Design review: a minibinder against a DUF4367 domain-containing protein

The target was a DUF4367 domain-containing protein from Zhenpiania hominis.

Target sequence: LIQNVKHFFSENEPVVDENGVQSLVLTDWEDLSDGKEIAGTLYVPSYIPEGYEFQEATFDRIEEASTETSYHFSNGKKDLYVDIEVLLDDMNVYVSGDLFQSPFSEKEMYYAKYDDGSAVTYAEGDHNFSVVGYLSKEEGTRVIEGIVEQK

Starting binder, 67 residues: MLSREYLELRLRLSSGAVVDVRIPIRFLGGGEAHETIFIPKGDYSDDEIREAVELAREVVREVAARR

The predicted pose of the binder on its target:
């Protein structure tokens, strides 16, 4: 029947687009657990550099292909994104950039600097974690290391 | 907030192999960031994987330039 649009009330409700992508957008950090239905496993960045304020979290599910959890923070001038992809299909993750060893764990990560911005990325199995914005390699690493699974 | 966009490509490699890849792209202020490529599990050589990654990045840059 009707699959693409739902009315919203005070409760956060997922929507399903014409391609079957289930999505939820949350603007209140206290509501993050509502994203678990779409993401399956809720990953949360427990460390964000001083000055950045949470703006929203987006949860997307492409049935049988992947889930994506994306956090948006801003310090009033610059954006910071924390992106988590979990692959549900039979894919490998390949990351480009300058390979480096985290100084805080056994993780090997990748650093990429663009003309406008930078990213630190960590891939493990079917999971891909990215911090995208204007952080130093060390700051981006700390954000990655602070991503925790919340039950 | 902007979700990531996924780019799907079918690449024909110099070896003759065909590789279907999926690429998440984050659109950021004045450009885009992407460094991750999802490639189906299969019997691809290291050289084939490297070629696929390089070709995918070239396409992403072209797509980004048109945005």
């Amino acid at each position: 029947l009707i699959q693409n649009v739902k009315h919203f009330f005070s409760e956060n409700e997922p929507v399903v687009d014409e391609n079957g992508v289930q999505s939820l957008v949350l603007t209140d950090w206290e509501d993050l657990s509502d994203g678990k239905e779409i993401a399956g496993t809720l990953y949360v960045p427990s460390y964000i550099p001083e000055g950045y304020e949470f703006q929203e979290a987006t949860f997307d599910r492409i049935e049988e292909a992947s889930t994506e959890t994306s956090y948006h923070f801003s310090n009033g001038k610059k954006d910071l994104y924390v992106d988590i992809e979990v692959l549900l299909d039979d894919m490998n993750v390949y990351v480009s950039g300058d390979l480096f060893q985290s100084p805080f764990s056994e993780k090997e990560m990748y650093y990429a600097k663009y003309d406008d911005g930078s990213a630190v990325t960590y891939a493990e199995g079917d999971h891909n974690f990215s911090v995208v914005g204007y952080l130093s390699k060390e700051e981006g690493t700390r954000v990655i290391e602070g991503i925790v699974e919340q039950k | 907030m902007l979700s990531r966009e996924y780019l799907e490509l079918r690449l024909r490699l110099s070896s003759g192999a065909v590789v279907d890849v999926r690429i998440p792209i984050r659109f950021l202020g004045g450009g885009e960031a992407h460094e991750t490529i999802f490639i189906p599990k299969g019997d691809y050589s290291d050289d084939e994987i490297r070629e696929a990654v390089e070709l995918a990045r070239e396409v992403v840059r072209e797509v980004a330039a048109r945005r």

Nothing was tested at the bench, so every structure and every effect on binding described here is a model's prediction.

The mutation T36V, in the binder's third strand, was predicted to diminish binding sharply. Thr36 had rested against the target's Asn128 and hydrogen-bonded to it. Valine is similar in shape but lacks the hydroxyl for that bond. The variant could not be placed reliably on the target, however, so no new contacts were available to explain the size of the loss.

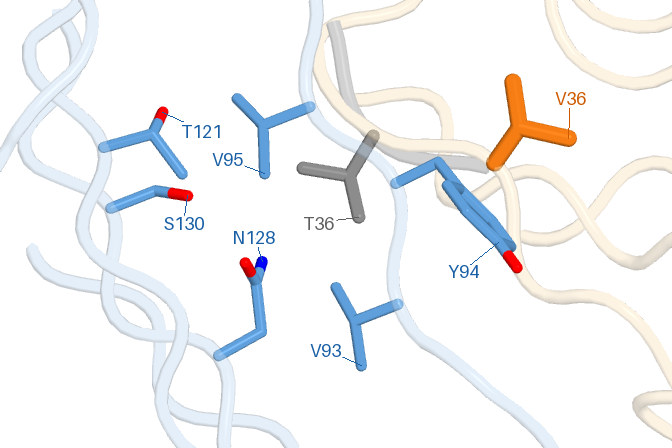
T36V, laid onto the earlier design's pose near the target's Val93 and Asn128, with the old side chain gray, the new one orange and target residues blue. Only one of the repeated predictions is pictured each time, with dashes for its possible hydrogen bonds; the text goes by what most predictions agree on, which may be fewer bonds.

Together, L28R and I37L were predicted to diminish binding. Leu28, in the binder's second strand, had lain across the target's Tyr81, Val132, Gly133 and Tyr134. Arginine kept only Tyr81 and formed a salt bridge with the target's Asp83, while the binder's Arg4 lost its own bridge there. Leu37 preserved the backbone pairing with the target's Tyr94. Lost nonpolar contact at position 28 seemed the likelier cause, though neither mutation was tested alone.

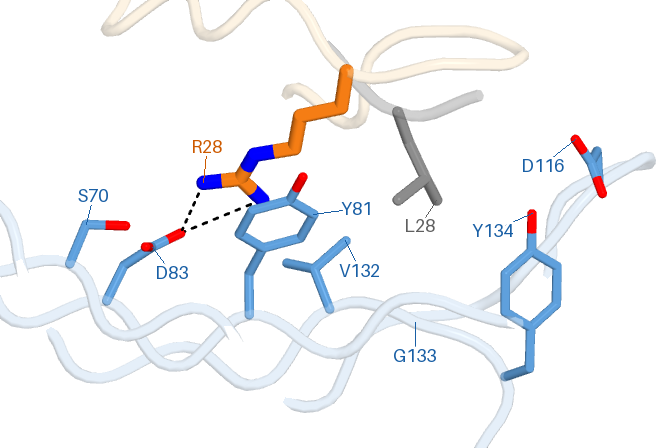
L28R beside the target's Tyr81, Asp83, Val132 and Tyr134.

A variant carrying M1R and R4S was also expected to diminish binding. Position 1 only grazed the target's Tyr81 with either side chain. Arg4, in the first strand, had formed salt bridges with the target's Glu68, Asp83 and Glu85, whereas serine offered just a hydrogen bond to Glu68. Removing a long, positive side chain from this acidic patch probably accounted for the loss.

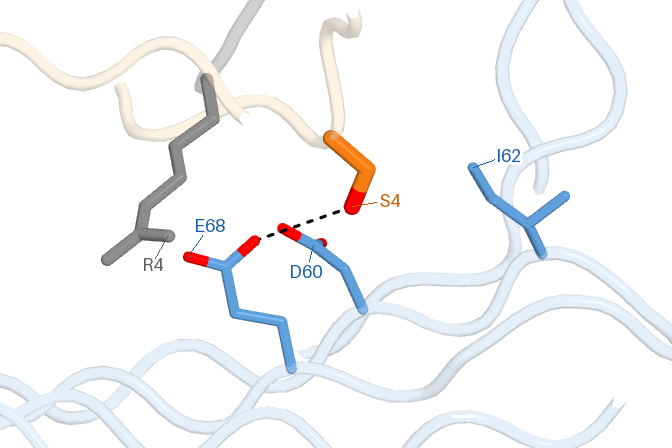
R4S near the target's Asp60, Ile62 and Glu68, with the old binder laid onto the new pose.

Combining R4K with I37W left predicted binding about the same. Lysine retained Arg4's salt bridges to the target's Glu68, Asp83 and Glu85, suggesting that either basic side chain could serve. Trp37 kept the backbone pairing with the target's Tyr94, leaned against that residue and hydrogen-bonded to its neighbor Ser96. These additions brought no net gain, and the starting design remained the current lead.

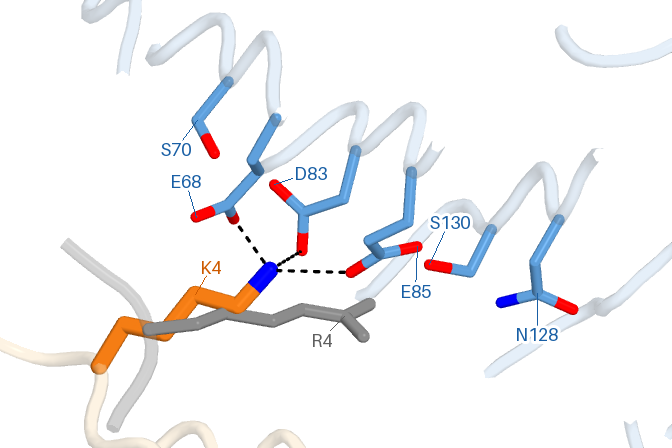
R4K among the target's Glu68, Asp83 and Glu85.

On its own, E35D made little difference to predicted binding. The shorter acid in the third strand lost Glu35's hydrogen bonds to the target's Tyr114 and Thr121 but stayed paired with Ser96 through the backbone. The binder's Thr36 also lost touch with the target's Asn128. Backbone pairing apparently mattered more here than the reach of the side chain.

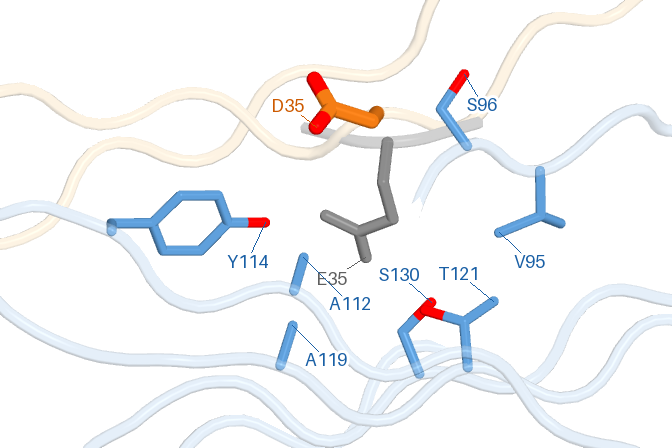
E35D near the target's Ser96, Tyr114 and Thr121.

The pair R26K and I39Q was predicted to diminish binding greatly. Lys26, in the second strand, kept Arg26's salt bridge to the target's Asp83 but gave up Ser70 and Tyr81, reaching Tyr114 and Ser130 instead. Ile39 had paired with the backbone of the target's Asn92 and rested on Tyr94, and glutamine did neither. The binder shifted, with its Asp20 now pairing with Asn92. Disrupted strand pairing was a plausible cause, but the mutations' effects could not be separated.

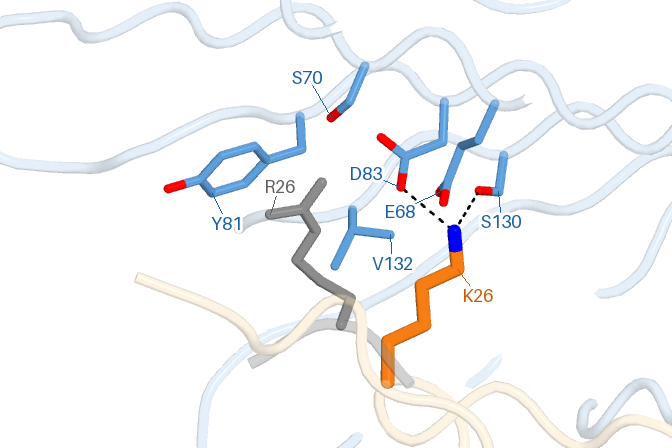
R26K beside the target's Ser70, Tyr81, Asp83 and Val132.

When L28D accompanied E35D, the prediction was for diminished binding. Asp35 again held the backbone pairing with the target's Ser96, but Asp28 made no lasting contact where leucine had covered the target's Tyr81, Val132, Gly133 and Tyr134. Since E35D alone had been neutral, L28D was the probable culprit. A short acid is a poor match for a largely nonpolar patch with other acids nearby.

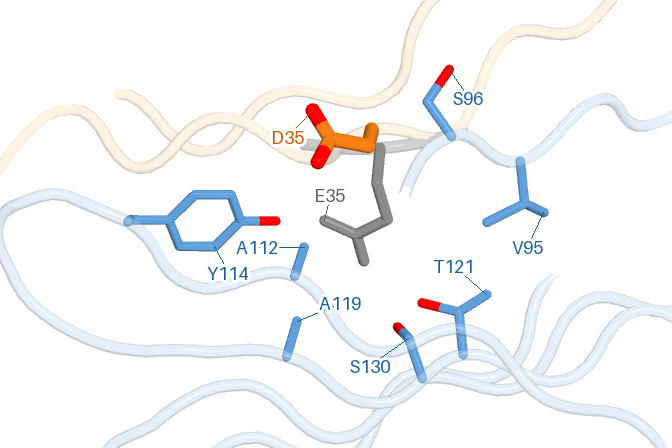
E35D, from the variant with L28D, near the target's Ser96, Tyr114 and Thr121.

The substitution T36S was predicted to boost binding. Serine kept the hydrogen bond to the target's Asn128 while giving up threonine's methyl group and its close fit against that residue. With nothing new formed, the contacts did not explain the gain. This variant became the current lead.

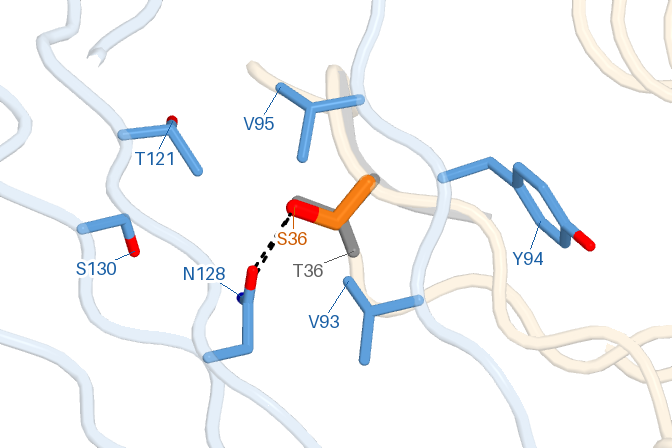
T36S near the target's Val93, Thr121 and Asn128.

With L2R, predicted binding was essentially unchanged from the current lead. Leu2, in the binder's N-terminal loop, had no persistent partner, whereas arginine lay against the target's Glu56 and Thr58 and formed a salt bridge with Glu56. An exposed ion pair on a flexible end may be worth little, because water competes for both charges. The mutation was not kept.

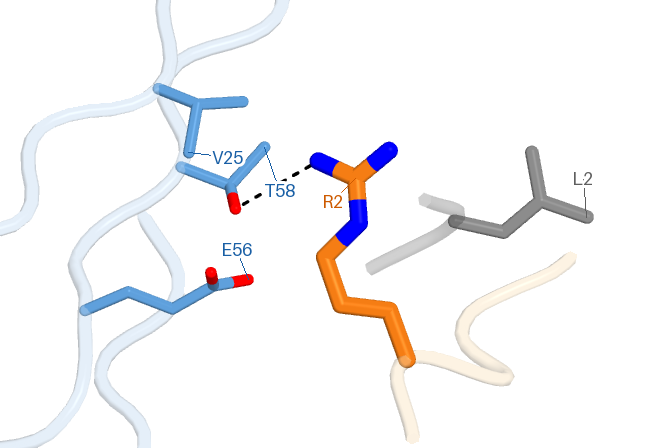
L2R near the target's Glu56 and Thr58, with the old binder laid onto the new pose.

G29H with P40V was expected to diminish binding markedly. His29, in the second strand, only brushed the target, much as glycine had. Pro40 had rested on the target's Met91, but in a shifted pose Val40 took up the contacts with Asn92 and Tyr94 that normally belonged to binder position 39. The binder's Arg22 also lost the target's Asp89 and Met91. This suggested that the third strand had slipped out of register, though either mutation could have contributed.

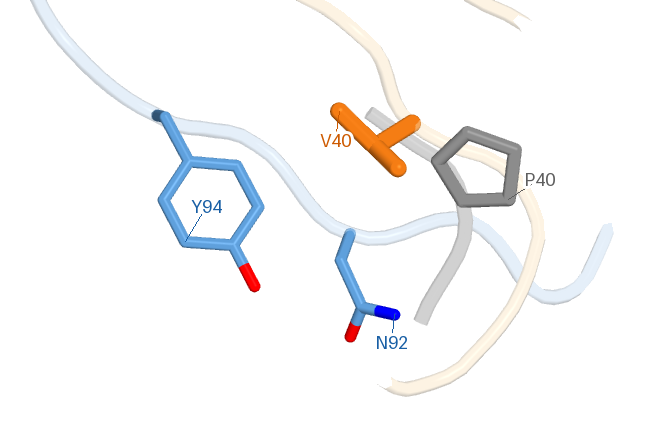
P40V beside the target's Asn92 and Tyr94, with the old binder laid onto the new pose.

For A33S and F38G, both in the third strand, the model predicted greatly diminished binding. Ala33 had sat against the target's Tyr114 and Val132, while serine merely skimmed Tyr114. Phe38 had spanned the target's Glu85, Leu87, Met91, Val93 and Asn128. Glycine left that surface almost bare, and the binder moved. Losing so large a side chain, and making the strand more flexible, probably did more harm than the small change at position 33.

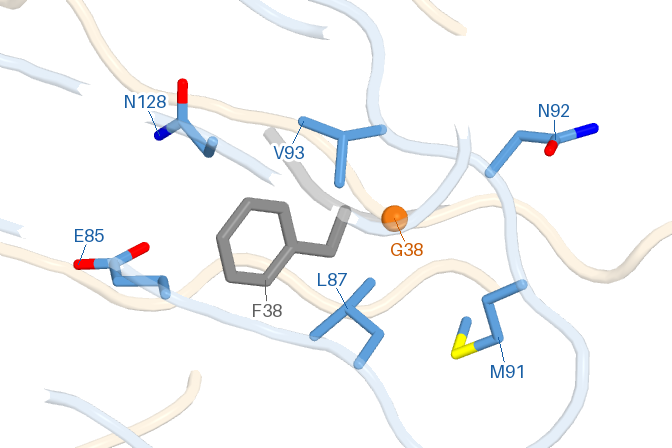
F38G facing the target's Glu85, Leu87, Met91 and Val93.

The mutations L2E and V53A had no appreciable effect on predicted binding. Glu2 made only glancing contact with the target's Glu56 and Tyr81. In the binder's helix, alanine lost the contact Val53 had made with the target's Tyr94. Both positions appeared peripheral, although small opposing effects could have canceled.

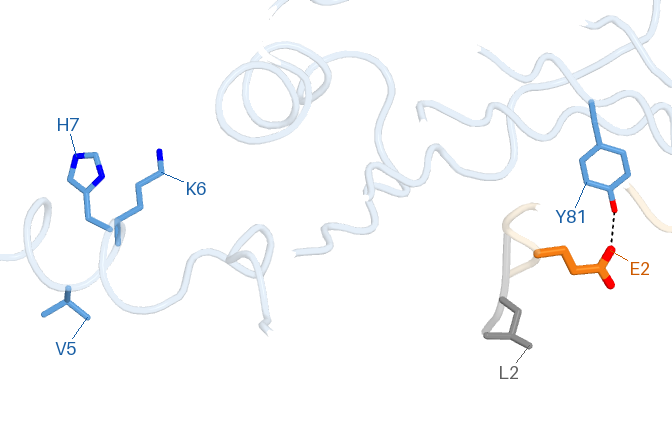
L2E near the target's Val5, Lys6, His7 and Tyr81.

S3R and S36Y together were predicted to diminish binding. Arg3 replaced an unengaged loop serine, forming a salt bridge with the target's Asp60 and a hydrogen bond with Ser23. Tyr36 exchanged serine's hydrogen bond to the target's Asn128 for bonding to Ser130, and pressed against Val93, Val95, Thr121 and Asn128. Meanwhile, the binder's Leu28 lost the target's Gly133 and Tyr134. The ring may have been too bulky to seat without disturbing other contacts, but it was not tested alone.

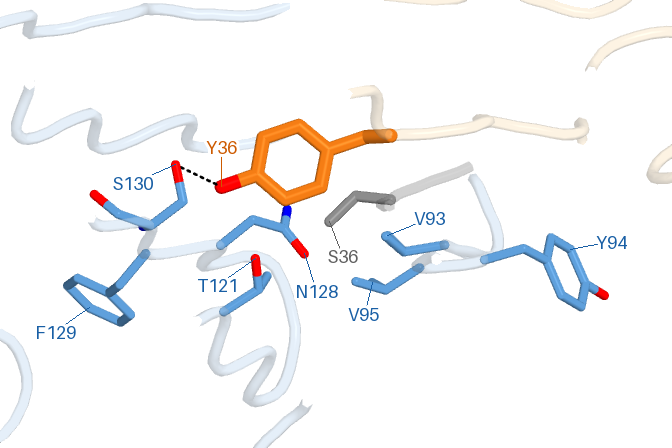
S36Y among the target's Val93, Val95, Thr121, Asn128 and Ser130.

Introduced into the current lead with Ser36, E35D again left predicted binding roughly level. Aspartate preserved the backbone pairing with the target's Ser96 and a hydrogen bond to Tyr114, while losing contact with Ala112. Either acid seemed adequate, and Glu35 was retained.

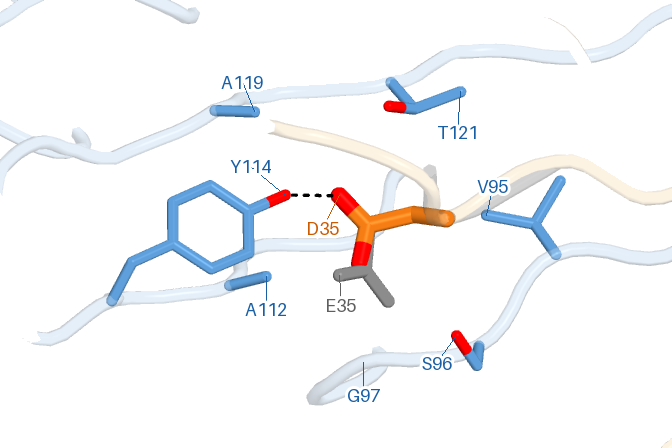
E35D near the target's Ser96, Ala112 and Tyr114.

Predicted binding scarcely moved with M1R and L2R. Arg1 formed a salt bridge with the target's Glu56, which methionine had only brushed, and Arg2 was as unengaged as leucine had been. As with L2R alone, reaching Glu56 from the binder's N-terminus brought no evident benefit, and the current lead stood.

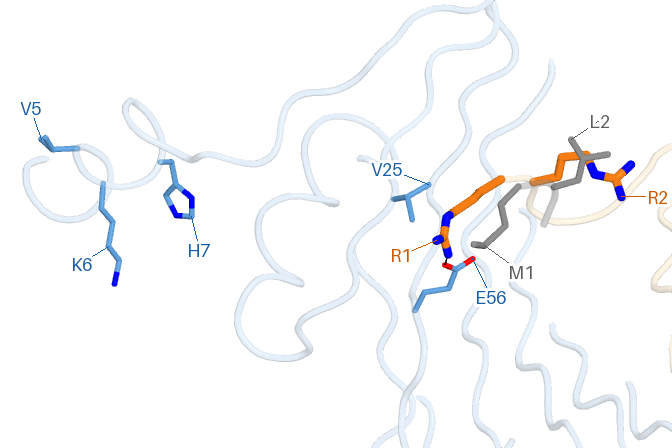
M1R and L2R near the target's Lys6, His7, Val25 and Glu56.

A variant with E32Q and F38K, both in the third strand, was predicted to boost binding. Glu32 had hardly reached the target's Tyr114, but glutamine settled against Tyr114 and Asp115 and hydrogen-bonded to the Asp115 backbone. Lys38 kept phenylalanine's contacts with the target's Leu87, Met91 and Val93, presumably through its hydrocarbon stem, and took over the salt bridge to Glu85 from the binder's Arg4. The binder's Leu28 also moved toward the target's Tyr114. Both mutations made the binder less negative against an acidic surface, so either could have helped. Both entered the current lead.

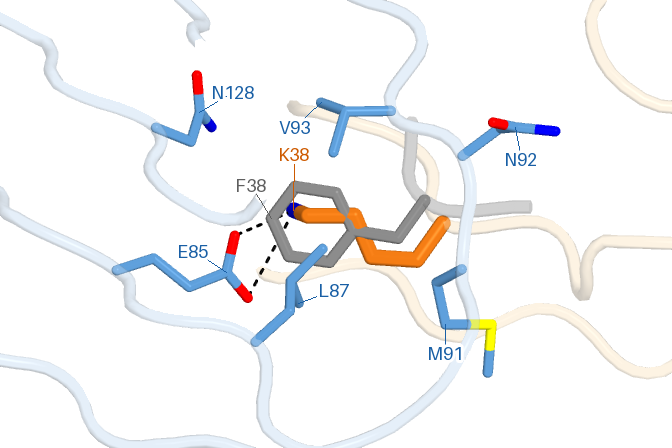
F38K beside the target's Glu85, Leu87, Met91 and Val93.

Adding Y6R and S36I was expected to boost binding further. In the first strand, Tyr6 had touched the target's Ile62 and hydrogen-bonded to Glu68. Arginine kept the Ile62 contact and formed salt bridges with Asp60 and Glu68. Ile36 traded the hydrogen bond to the target's Asn128 for a snug fit against Val93 and Asn128, while the binder's Lys38 let go of Val93. Better charge matching and nonpolar contact were both plausible contributors. A hydroxyl at position 36 was evidently not essential, leaving the earlier valine result unexplained. This variant became the current lead.

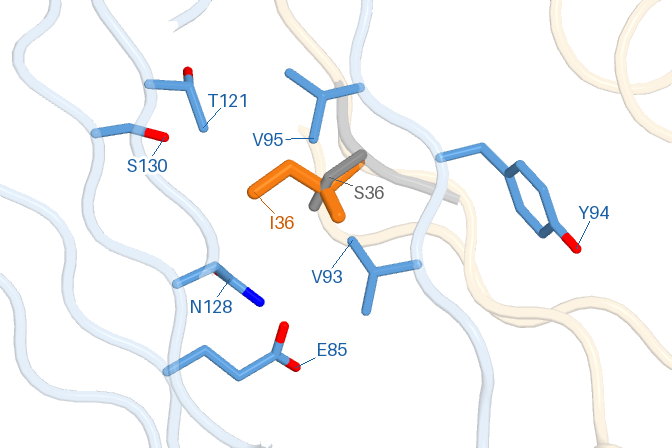
S36I near the target's Val93, Val95 and Asn128.

Tested alone on the current lead, R4K was predicted to leave binding much as it was. Lysine held the salt bridge with the target's Glu68 but lost arginine's contact with Asp83, and the binder's Lys38 drew away from the target's Leu87. Positive charge again seemed sufficient at position 4, and arginine stayed.

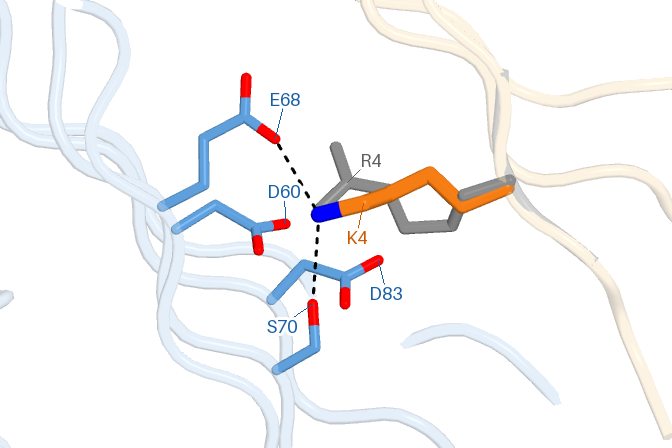
R4K near the target's Asp60, Glu68 and Asp83.

The best design overall carried Y6R, E32Q, T36I (reached by way of serine) and F38K. It was predicted to bind far better than the starting design, with a confidently modelled interface.

Final binder: MLSRERLELRLRLSSGAVVDVRIPIRFLGGGQAHEIIKIPKGDYSDDEIREAVELAREVVREVAARR

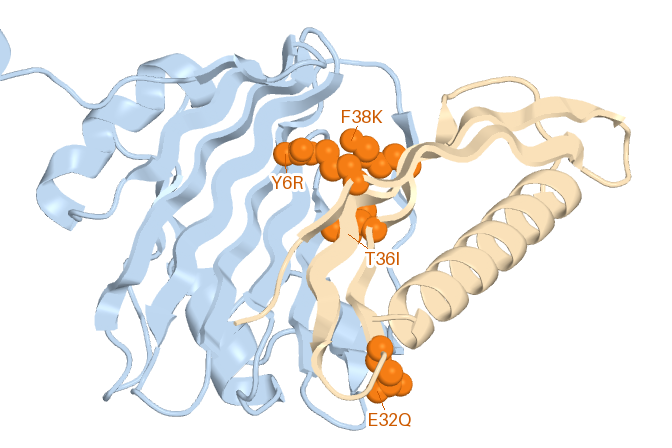
The whole final complex, with the target pale blue, the binder pale orange and the side chains that differ from the start shown as orange spheres.

For this target, the predictions favored a binder whose third strand stays in register along the target's strand edge, with binder positions 37, 39 and 41 pairing with the backbone of the target's Tyr94, Asn92 and Asp90. Variants that replaced the binder's Ile39 or Pro40 shifted and fared much worse, though each carried another mutation. Binder position 35 accepted either acid, and position 37 tolerated tryptophan.

The predictions also favored long, basic side chains facing the target's acids: arginine or lysine at binder position 4 for Glu68, Arg6 for Asp60 and Glu68, Arg26 for Asp83, and Lys38 for Glu85 and the adjoining Leu87 and Met91. Near the target's Tyr114 and Val132, they favored leucine at binder position 28 and neutral glutamine at 32. Position 36 was sensitive, with serine and isoleucine appearing in improved designs and valine and tyrosine in poorer ones. Support for Arg6, Gln32, Ile36 and Lys38 came only from paired mutations.

The changes to avoid, on these predictions, were a charge at binder position 28 and the loss of a long side chain at 4 or 38. Extra salt bridges from the binder's N-terminal loop offered no predicted gain.